Mutating a nanobody against a Micrococcales transcriptional regulator

The target is a predicted transcriptional regulator from Micrococcales, possibly just one domain of it: MSSEAAPHRVVCRLDELLADRGLTLVQLAAATRVTVANLSVLKNDRARAVRFSTLTAVCDALGCQPGDLLVVVPEPRV

The starting nanobody, numbered sequentially along its chain, is: QVQLQESGGGLVQAGGSLRLSCAASGSVSSIRAATWYRQAPGKQREWVATMIDDDNKLYASSVEGRFTLSRDNAKNTVYLQMNSLKPEDTAVYYCNLKDRYRDYWGQGTQVTVSS

Computed backbone of the complex, before any changes:
């Protein structure tokens, strides 16, 4: 039980994209009309799903594509 | 067929100002977002600013307070007012307009800021 494997290996690069642009989560929430809470869940890799409408809004605001925001990471080594 | 044309670029001394225009020709439905990017030689394209609507504008921290987005709905044109220009702002500036279904890109306009 030492490892809690997530049901998936998708991680979100929202922190990196915000830092590169000098934007805050609050600014993004205002621009996309997605709540800070929902963006925080996504940013901290706690989301189980994301709506395509949310993906569209975030990517439009940040000038990126879904593949810039979400990546599949390798399996952890044991 | 929708065509975008950026204009207003040129050579300016540091501290100067330029206003870029992005004008759409042809039939364009309601614009959902307008974005400016820039690309300096040998660098990756950099996001500069996005206007989602008149009340929702985002700027890269490198240009915040110096660049301002606006639009003229009657002319179907988006503007980027660039003040206090720095040599680091030298790049080809590209406009992207999005409606409900499509992206539209211009050919770019060169901005050169001399020290």
């Amino acid at each position: 039980m030492s490892s809690e494997a997530a049901p998936h290996r998708v991680v979100c690069r929202l922190d990196e994209l915000l830092a590169d642009r000098g934007l805050t989560l609050v600014q993004l929430a205002a621009a996309t009309r997605v709540t800070v809470a929902n963006l925080s869940v996504l940013k901290n890799d706690r989301a189980r799903a994301v709506r395509f409408s949310t993906l569209t809004a975030v990517c439009d605001a940040l000038g990126c594509q879904p593949g810039d925001l979400l990546v599949v990471v390798p399996e952890p080594r044991v | 067929q929708v065509q975008l044309q950026e204009s207003g670029g040129g050579l300016v001394q540091a501290g100067g100002s330029l206003r870029l225009s992005c004008a759409a020709s042809g039939s364009v439905s309601s614009i959902r977002a307008a974005t400016w990017y820039r690309q300096a030689p040998g660098k990756q394209r950099e996001w500069v600013a996005t206007m989602i609507d008149d009340d929702n504008k985002l700027y890269a921290s490198s240009v915040e307070g110096r660049f301002t987005l606006s639009r003229d709905n009657a002319k179907n044109t988006v503007y980027l007012q660039m003040n206090s220009l720095k040599p680091e702002d030298t790049a080809v500036y590209y406009c992207n307009l999005k409606d409900r279904y499509r992206d539209y890109w211009g050919q770019g306009t060169q901005v050169t800021v001399s020290s």

All structures and binding effects here are computed predictions, and none has been measured.

Q: What does L58F do to the starting nanobody?

A: Predicted affinity decreases. Binder L58, in CDR2, lies against target L23, Q27, A31 and A61, a largely nonpolar patch where helices and a loop meet. With phenylalanine, the nanobody cannot be placed reliably on the target. The ring may be too bulky for this spot, and the starting design remains the baseline.

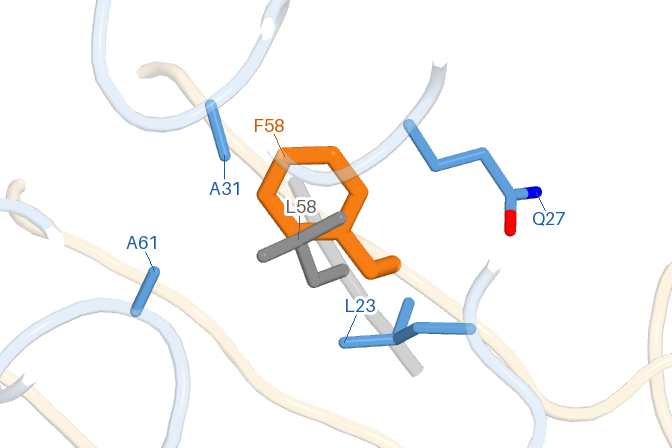
L58F beside target L23, Q27, A31 and A61, with the old side chain in gray, the new one in orange and target residues in blue. Here and below, any dashes link polar atoms that lie close in one sampled model; the text goes by what most predictions agree on, which may be fewer bonds.

Q: How does L58M fare?

A: It is disfavored by the calculation. Methionine is about leucine's size, but unbranched and more flexible. Leucine's contacts with the patch give way to an uncertain binding position, which suggests that shape matters here as well as hydrophobicity. L58 stays.

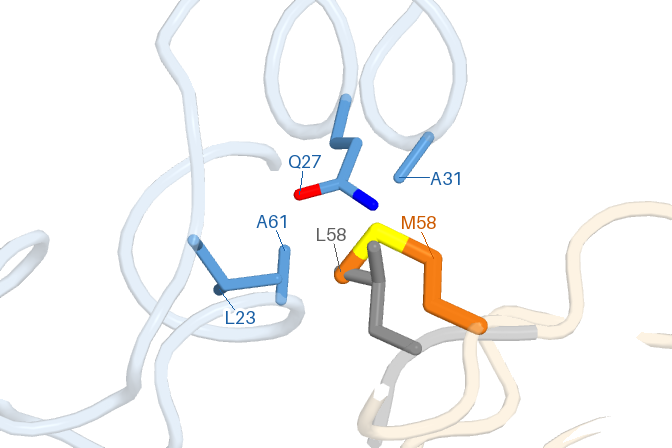
L58M with target L23, Q27, A31 and A61.

Q: What happens with I52M+R100S?

A: The pair is predicted to strengthen binding. In CDR2, M52 covers target A31 and A61, as isoleucine does, and a flexible nonpolar chain may settle well over these small helical residues. Position 100, in CDR3, has no lasting target contact as arginine or serine. Elsewhere, binder D54 gains a salt bridge with target R33, and binder N56 a hydrogen bond to the backbone of target A30. Neither mutation is tested alone, so the credit cannot be divided. Both enter the baseline.

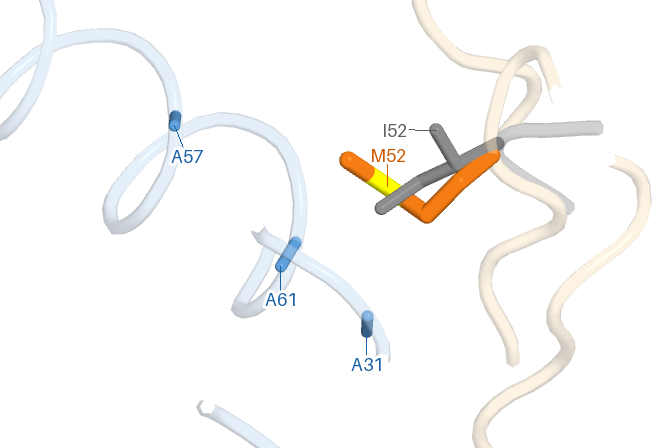
I52M with target A31, A57 and A61.

Q: What is the effect of T35I+L58D?

A: Predicted affinity decreases sharply. In the baseline, CDR1 residue T35 only grazes target D60, while L58 occupies its nonpolar patch. The variant has no dependable placement on the target. Burying a charged aspartate against leucine and alanines is likely to be costly, though T35I could also contribute. Neither is kept.

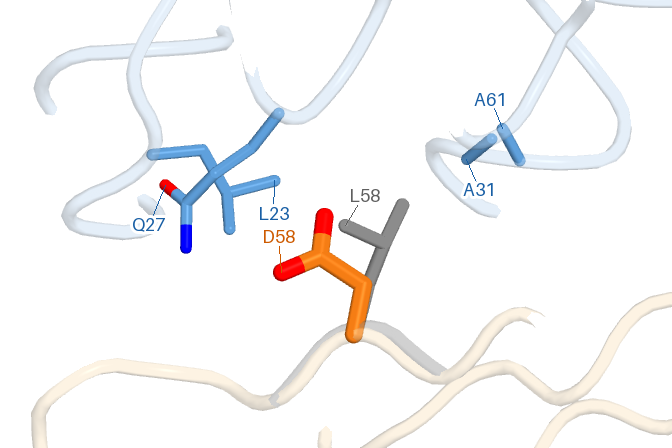
L58D, laid onto the earlier design's pose, with target L23, Q27, A31 and A61.

Q: What does D54I do?

A: Predicted affinity is essentially unchanged. Binder D54, in CDR2, forms a salt bridge with R33 in a target loop, whereas isoleucine makes no sustained contact. The bridge seems to add little, as is common for charge pairs exposed to water. The baseline keeps D54.

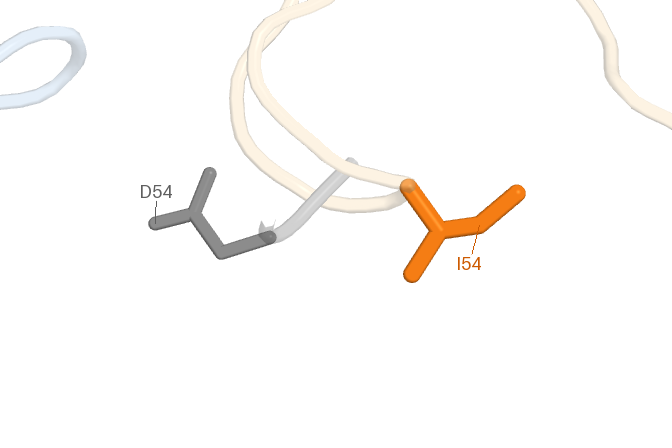
D54I, with the old binder laid onto the new pose and no target residue close enough to be drawn.

Q: How does N56I compare with the baseline?

A: It is expected to enhance affinity. Asparagine at this CDR2 position hydrogen-bonds to the backbone of target A30 and rests on A31. Isoleucine gives up the hydrogen bond and lies against both alanines. Their methyl groups offer a nonpolar surface that probably suits a compact aliphatic side chain better than an amide. N56I joins I52M and R100S in the baseline.

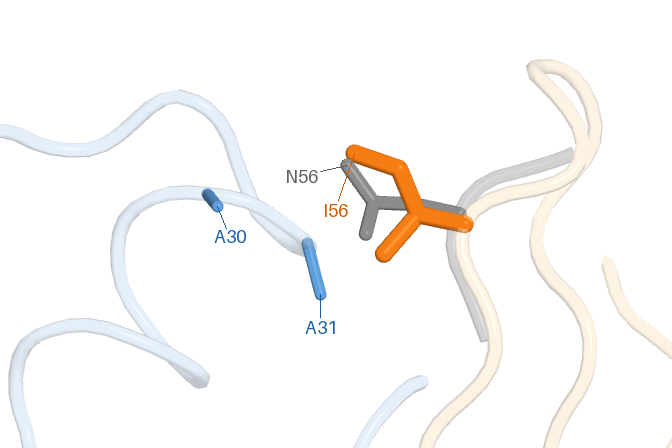
N56I with target A30 and A31.

Q: What follows from L58V?

A: This mutation is predicted to weaken binding. Valine, a carbon shorter than leucine, loses target L23 and only brushes Q27, A31 and A61. Binder M52 picks up target D60 and binder S61 picks up target G22, while binder K98 loses its contact with D60. Valine appears too short to fill the patch, and the baseline stands.

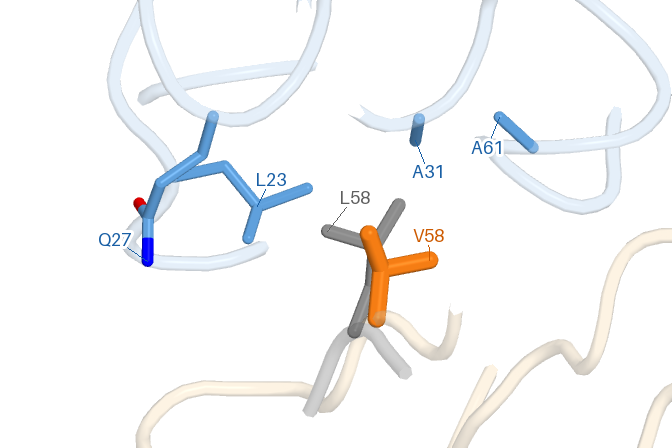
L58V with target L23, Q27, A31 and A61.

Q: What does A33F in the binder do?

A: It is strongly disfavored by the calculation. Alanine at this CDR1 position hardly reaches target D60, and phenylalanine presses against it. Binder K98 gains a salt bridge with D60, and binder S61 meets target G22. However, binder I56 loses target A30, and binder L58 loses target L23. The large ring may shift the nanobody enough to unseat L58, a cost the new contacts would not repay. The mutation is dropped.

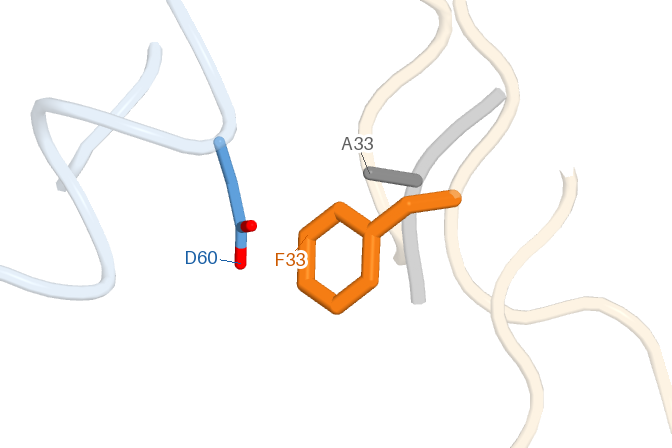
A33F with target D60.

Q: How does M52L+L58I fare?

A: The pair is expected to reduce affinity greatly. Binder L52 retains methionine's contacts with target A31 and A61 and adds D60. Binder I58 keeps A31 and A61 but loses L23 and Q27, and binder I56 loses target A30. Like valine, isoleucine branches next to the backbone, which may keep it from spanning the patch. That makes L58I the likelier cause, although the mutations are not separated. The baseline keeps M52 and L58.

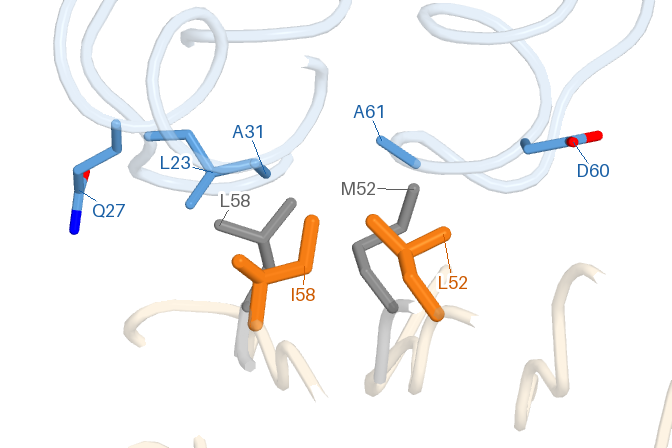
M52L+L58I with target L23, Q27, A31, D60 and A61.

Q: What happens with D54E+I56F?

A: Predicted affinity decreases. Glutamate preserves the charge at binder position 54, yet loses both the salt bridge and the packing with target R33. Binder F56 touches target A30 and A31, just as isoleucine does, and binder M52 gains target D60. Since D54I loses the bridge at no evident cost, suspicion falls on the fit of the aromatic ring, but the contacts do not settle this. Neither mutation is carried forward.

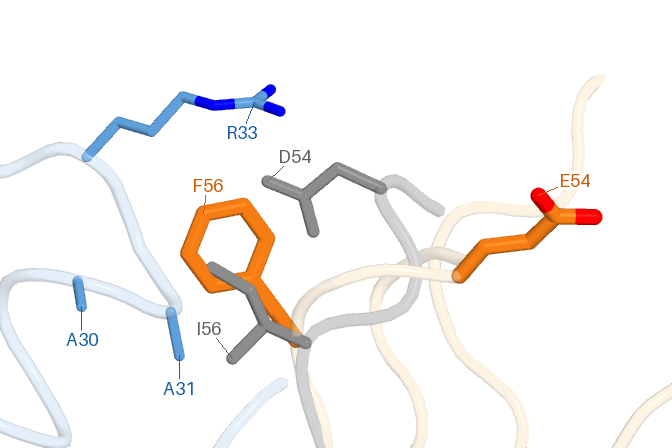
D54E+I56F with target A30, A31 and R33.

Q: What does A33V in the binder do?

A: It is favored by the calculation. Valine turns alanine's glancing touch on target D60 into a firm contact, and binder M52 now reaches D60 too. Binder I56 loses target A30, but L58 keeps hold of target L23, unlike in A33F. A modest increase in size seems to fill the space beside this helix without disturbing the nonpolar patch. A33V is added to the baseline.

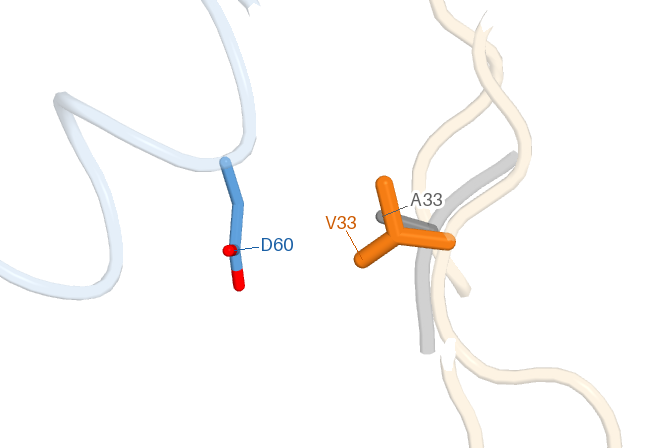
A33V with target D60.

Q: What is the effect of Y59F?

A: The calculation shows no clear preference. Tyrosine and phenylalanine at this CDR2 position both merely skim target R21 and L23. The hydroxyl that distinguishes them appears to do little at the interface, and Y59 stays.

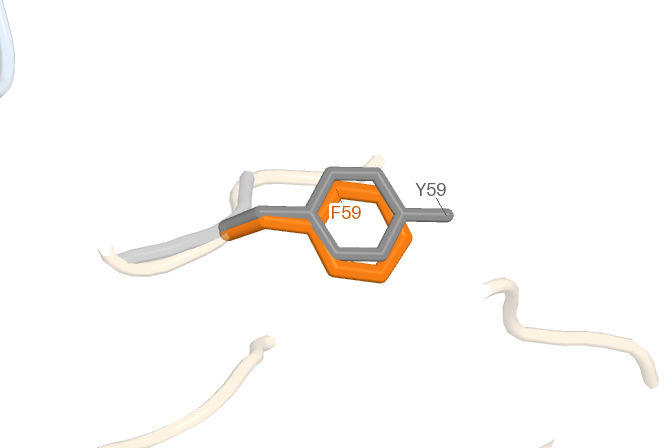
Y59F, with no target residue close enough to be drawn.

Q: How does R32L compare with the baseline?

A: Predicted affinity stays about level. Binder position 32, in CDR1, makes no persistent target contact as either arginine or leucine. A hydrophobic replacement presumably offers little without a surface to cover. R32 is retained.

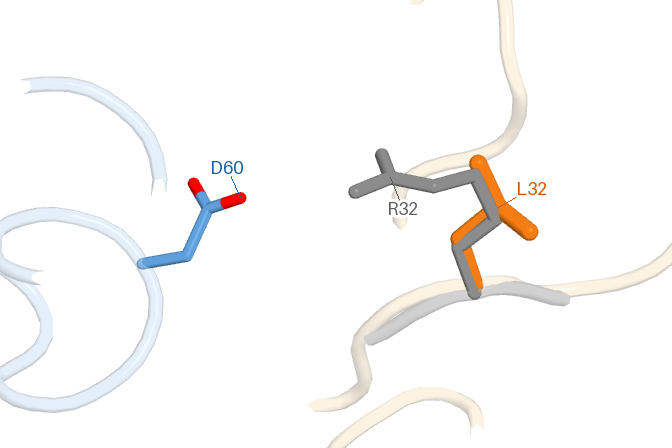
R32L with target D60.

Q: What does R32K do?

A: It is expected to leave affinity much the same. Lysine keeps the positive charge and, like arginine, has no stable partner on the target. Together with R32L, this suggests that neither charge nor shape matters much here. The baseline is unchanged.

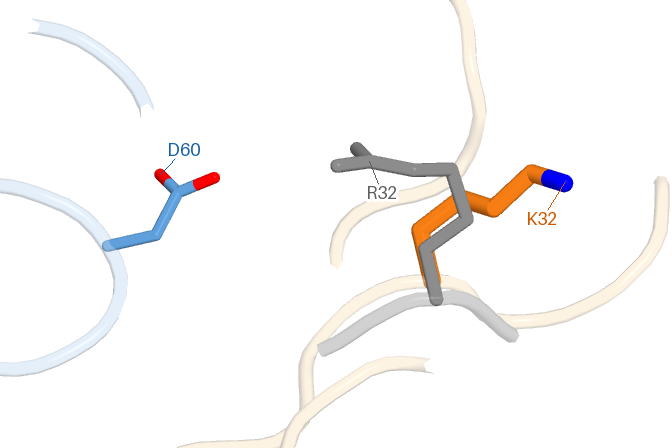
R32K with target D60.

Q: What happens with V28I+D54S?

A: The pair is predicted to have little effect on binding. Binder position 28, in CDR1, does not engage the target as valine or isoleucine. Serine at binder position 54 trades the salt bridge with target R33 for a faint touch. This agrees with D54I in suggesting that the bridge is dispensable. Neither mutation is adopted.

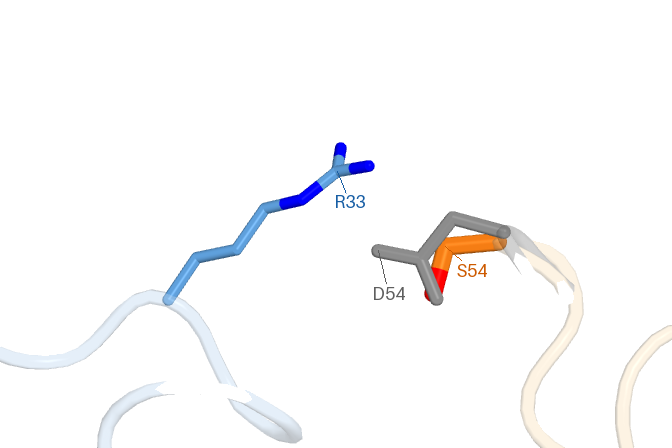
D54S with target R33.

Q: How does L58V fare in the baseline that carries A33V?

A: It is predicted to weaken binding severely. Leucine spans target L23, Q27, A31 and A61, while the valine variant cannot be positioned with any confidence. The added contacts at target D60 apparently cannot make up for a shorter side chain here. L58 stays.

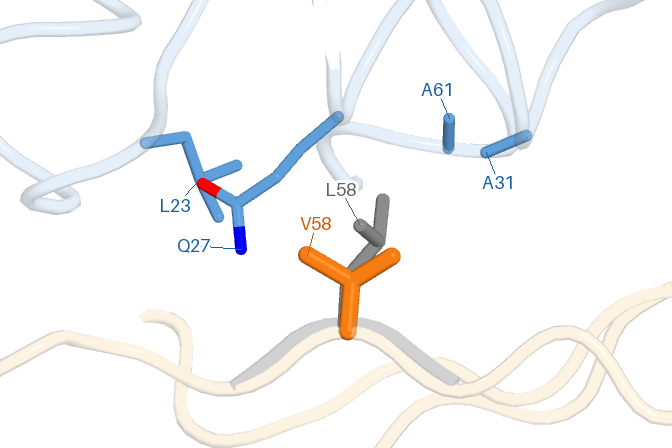
L58V, laid onto the earlier design's pose, with target L23, Q27, A31 and A61.

The best design overall carries A33V+I52M+N56I+R100S. The calculation favors it by a wide margin over the start, although confidence in its modelled interface is only moderate.

Its sequence is: QVQLQESGGGLVQAGGSLRLSCAASGSVSSIRVATWYRQAPGKQREWVATMMDDDIKLYASSVEGRFTLSRDNAKNTVYLQMNSLKPEDTAVYYCNLKDSYRDYWGQGTQVTVSS

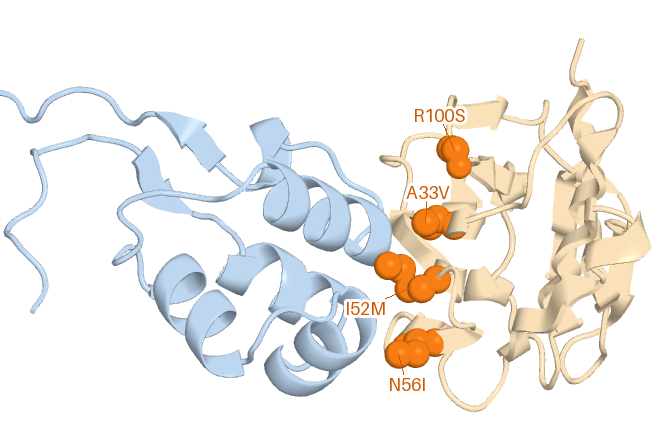
The whole final complex, with the target in pale blue, the binder in pale orange and the side chains that differ from the start as orange spheres.

For this target, the predictions favor well-fitted nonpolar side chains over an alanine-rich helical surface. Binder position 58 is the most demanding of those explored, and leucine there spans target L23, Q27, A31 and A61. Phenylalanine, methionine and valine are each disfavored, as are the pairs containing isoleucine or aspartate. Around it, the calculation prefers isoleucine at binder position 56, against target A31, and valine at binder position 33, against target D60. Methionine at binder position 52 covers target A31, D60 and A61, though its predicted benefit is seen only together with R100S.

Other modelled contacts complete the interface. Binder W47 lies against target R21, L23 and L62, and binder K98 against target D60. Binder Y37 and T50 hydrogen-bond to the backbones of target G63 and A61, respectively, and the backbone of binder S61 bonds to that of target R21. These residues are never mutated, so the case for keeping them rests on their contacts alone.

The predictions show little to gain from the changes tried at binder positions 28, 32, 54 and 59, and little reliance on the salt bridge to target R33. They argue against a bulky ring at binder position 33 and, less certainly, at 56. Above all, they favor keeping binder L58 seated across its whole patch, including target L23.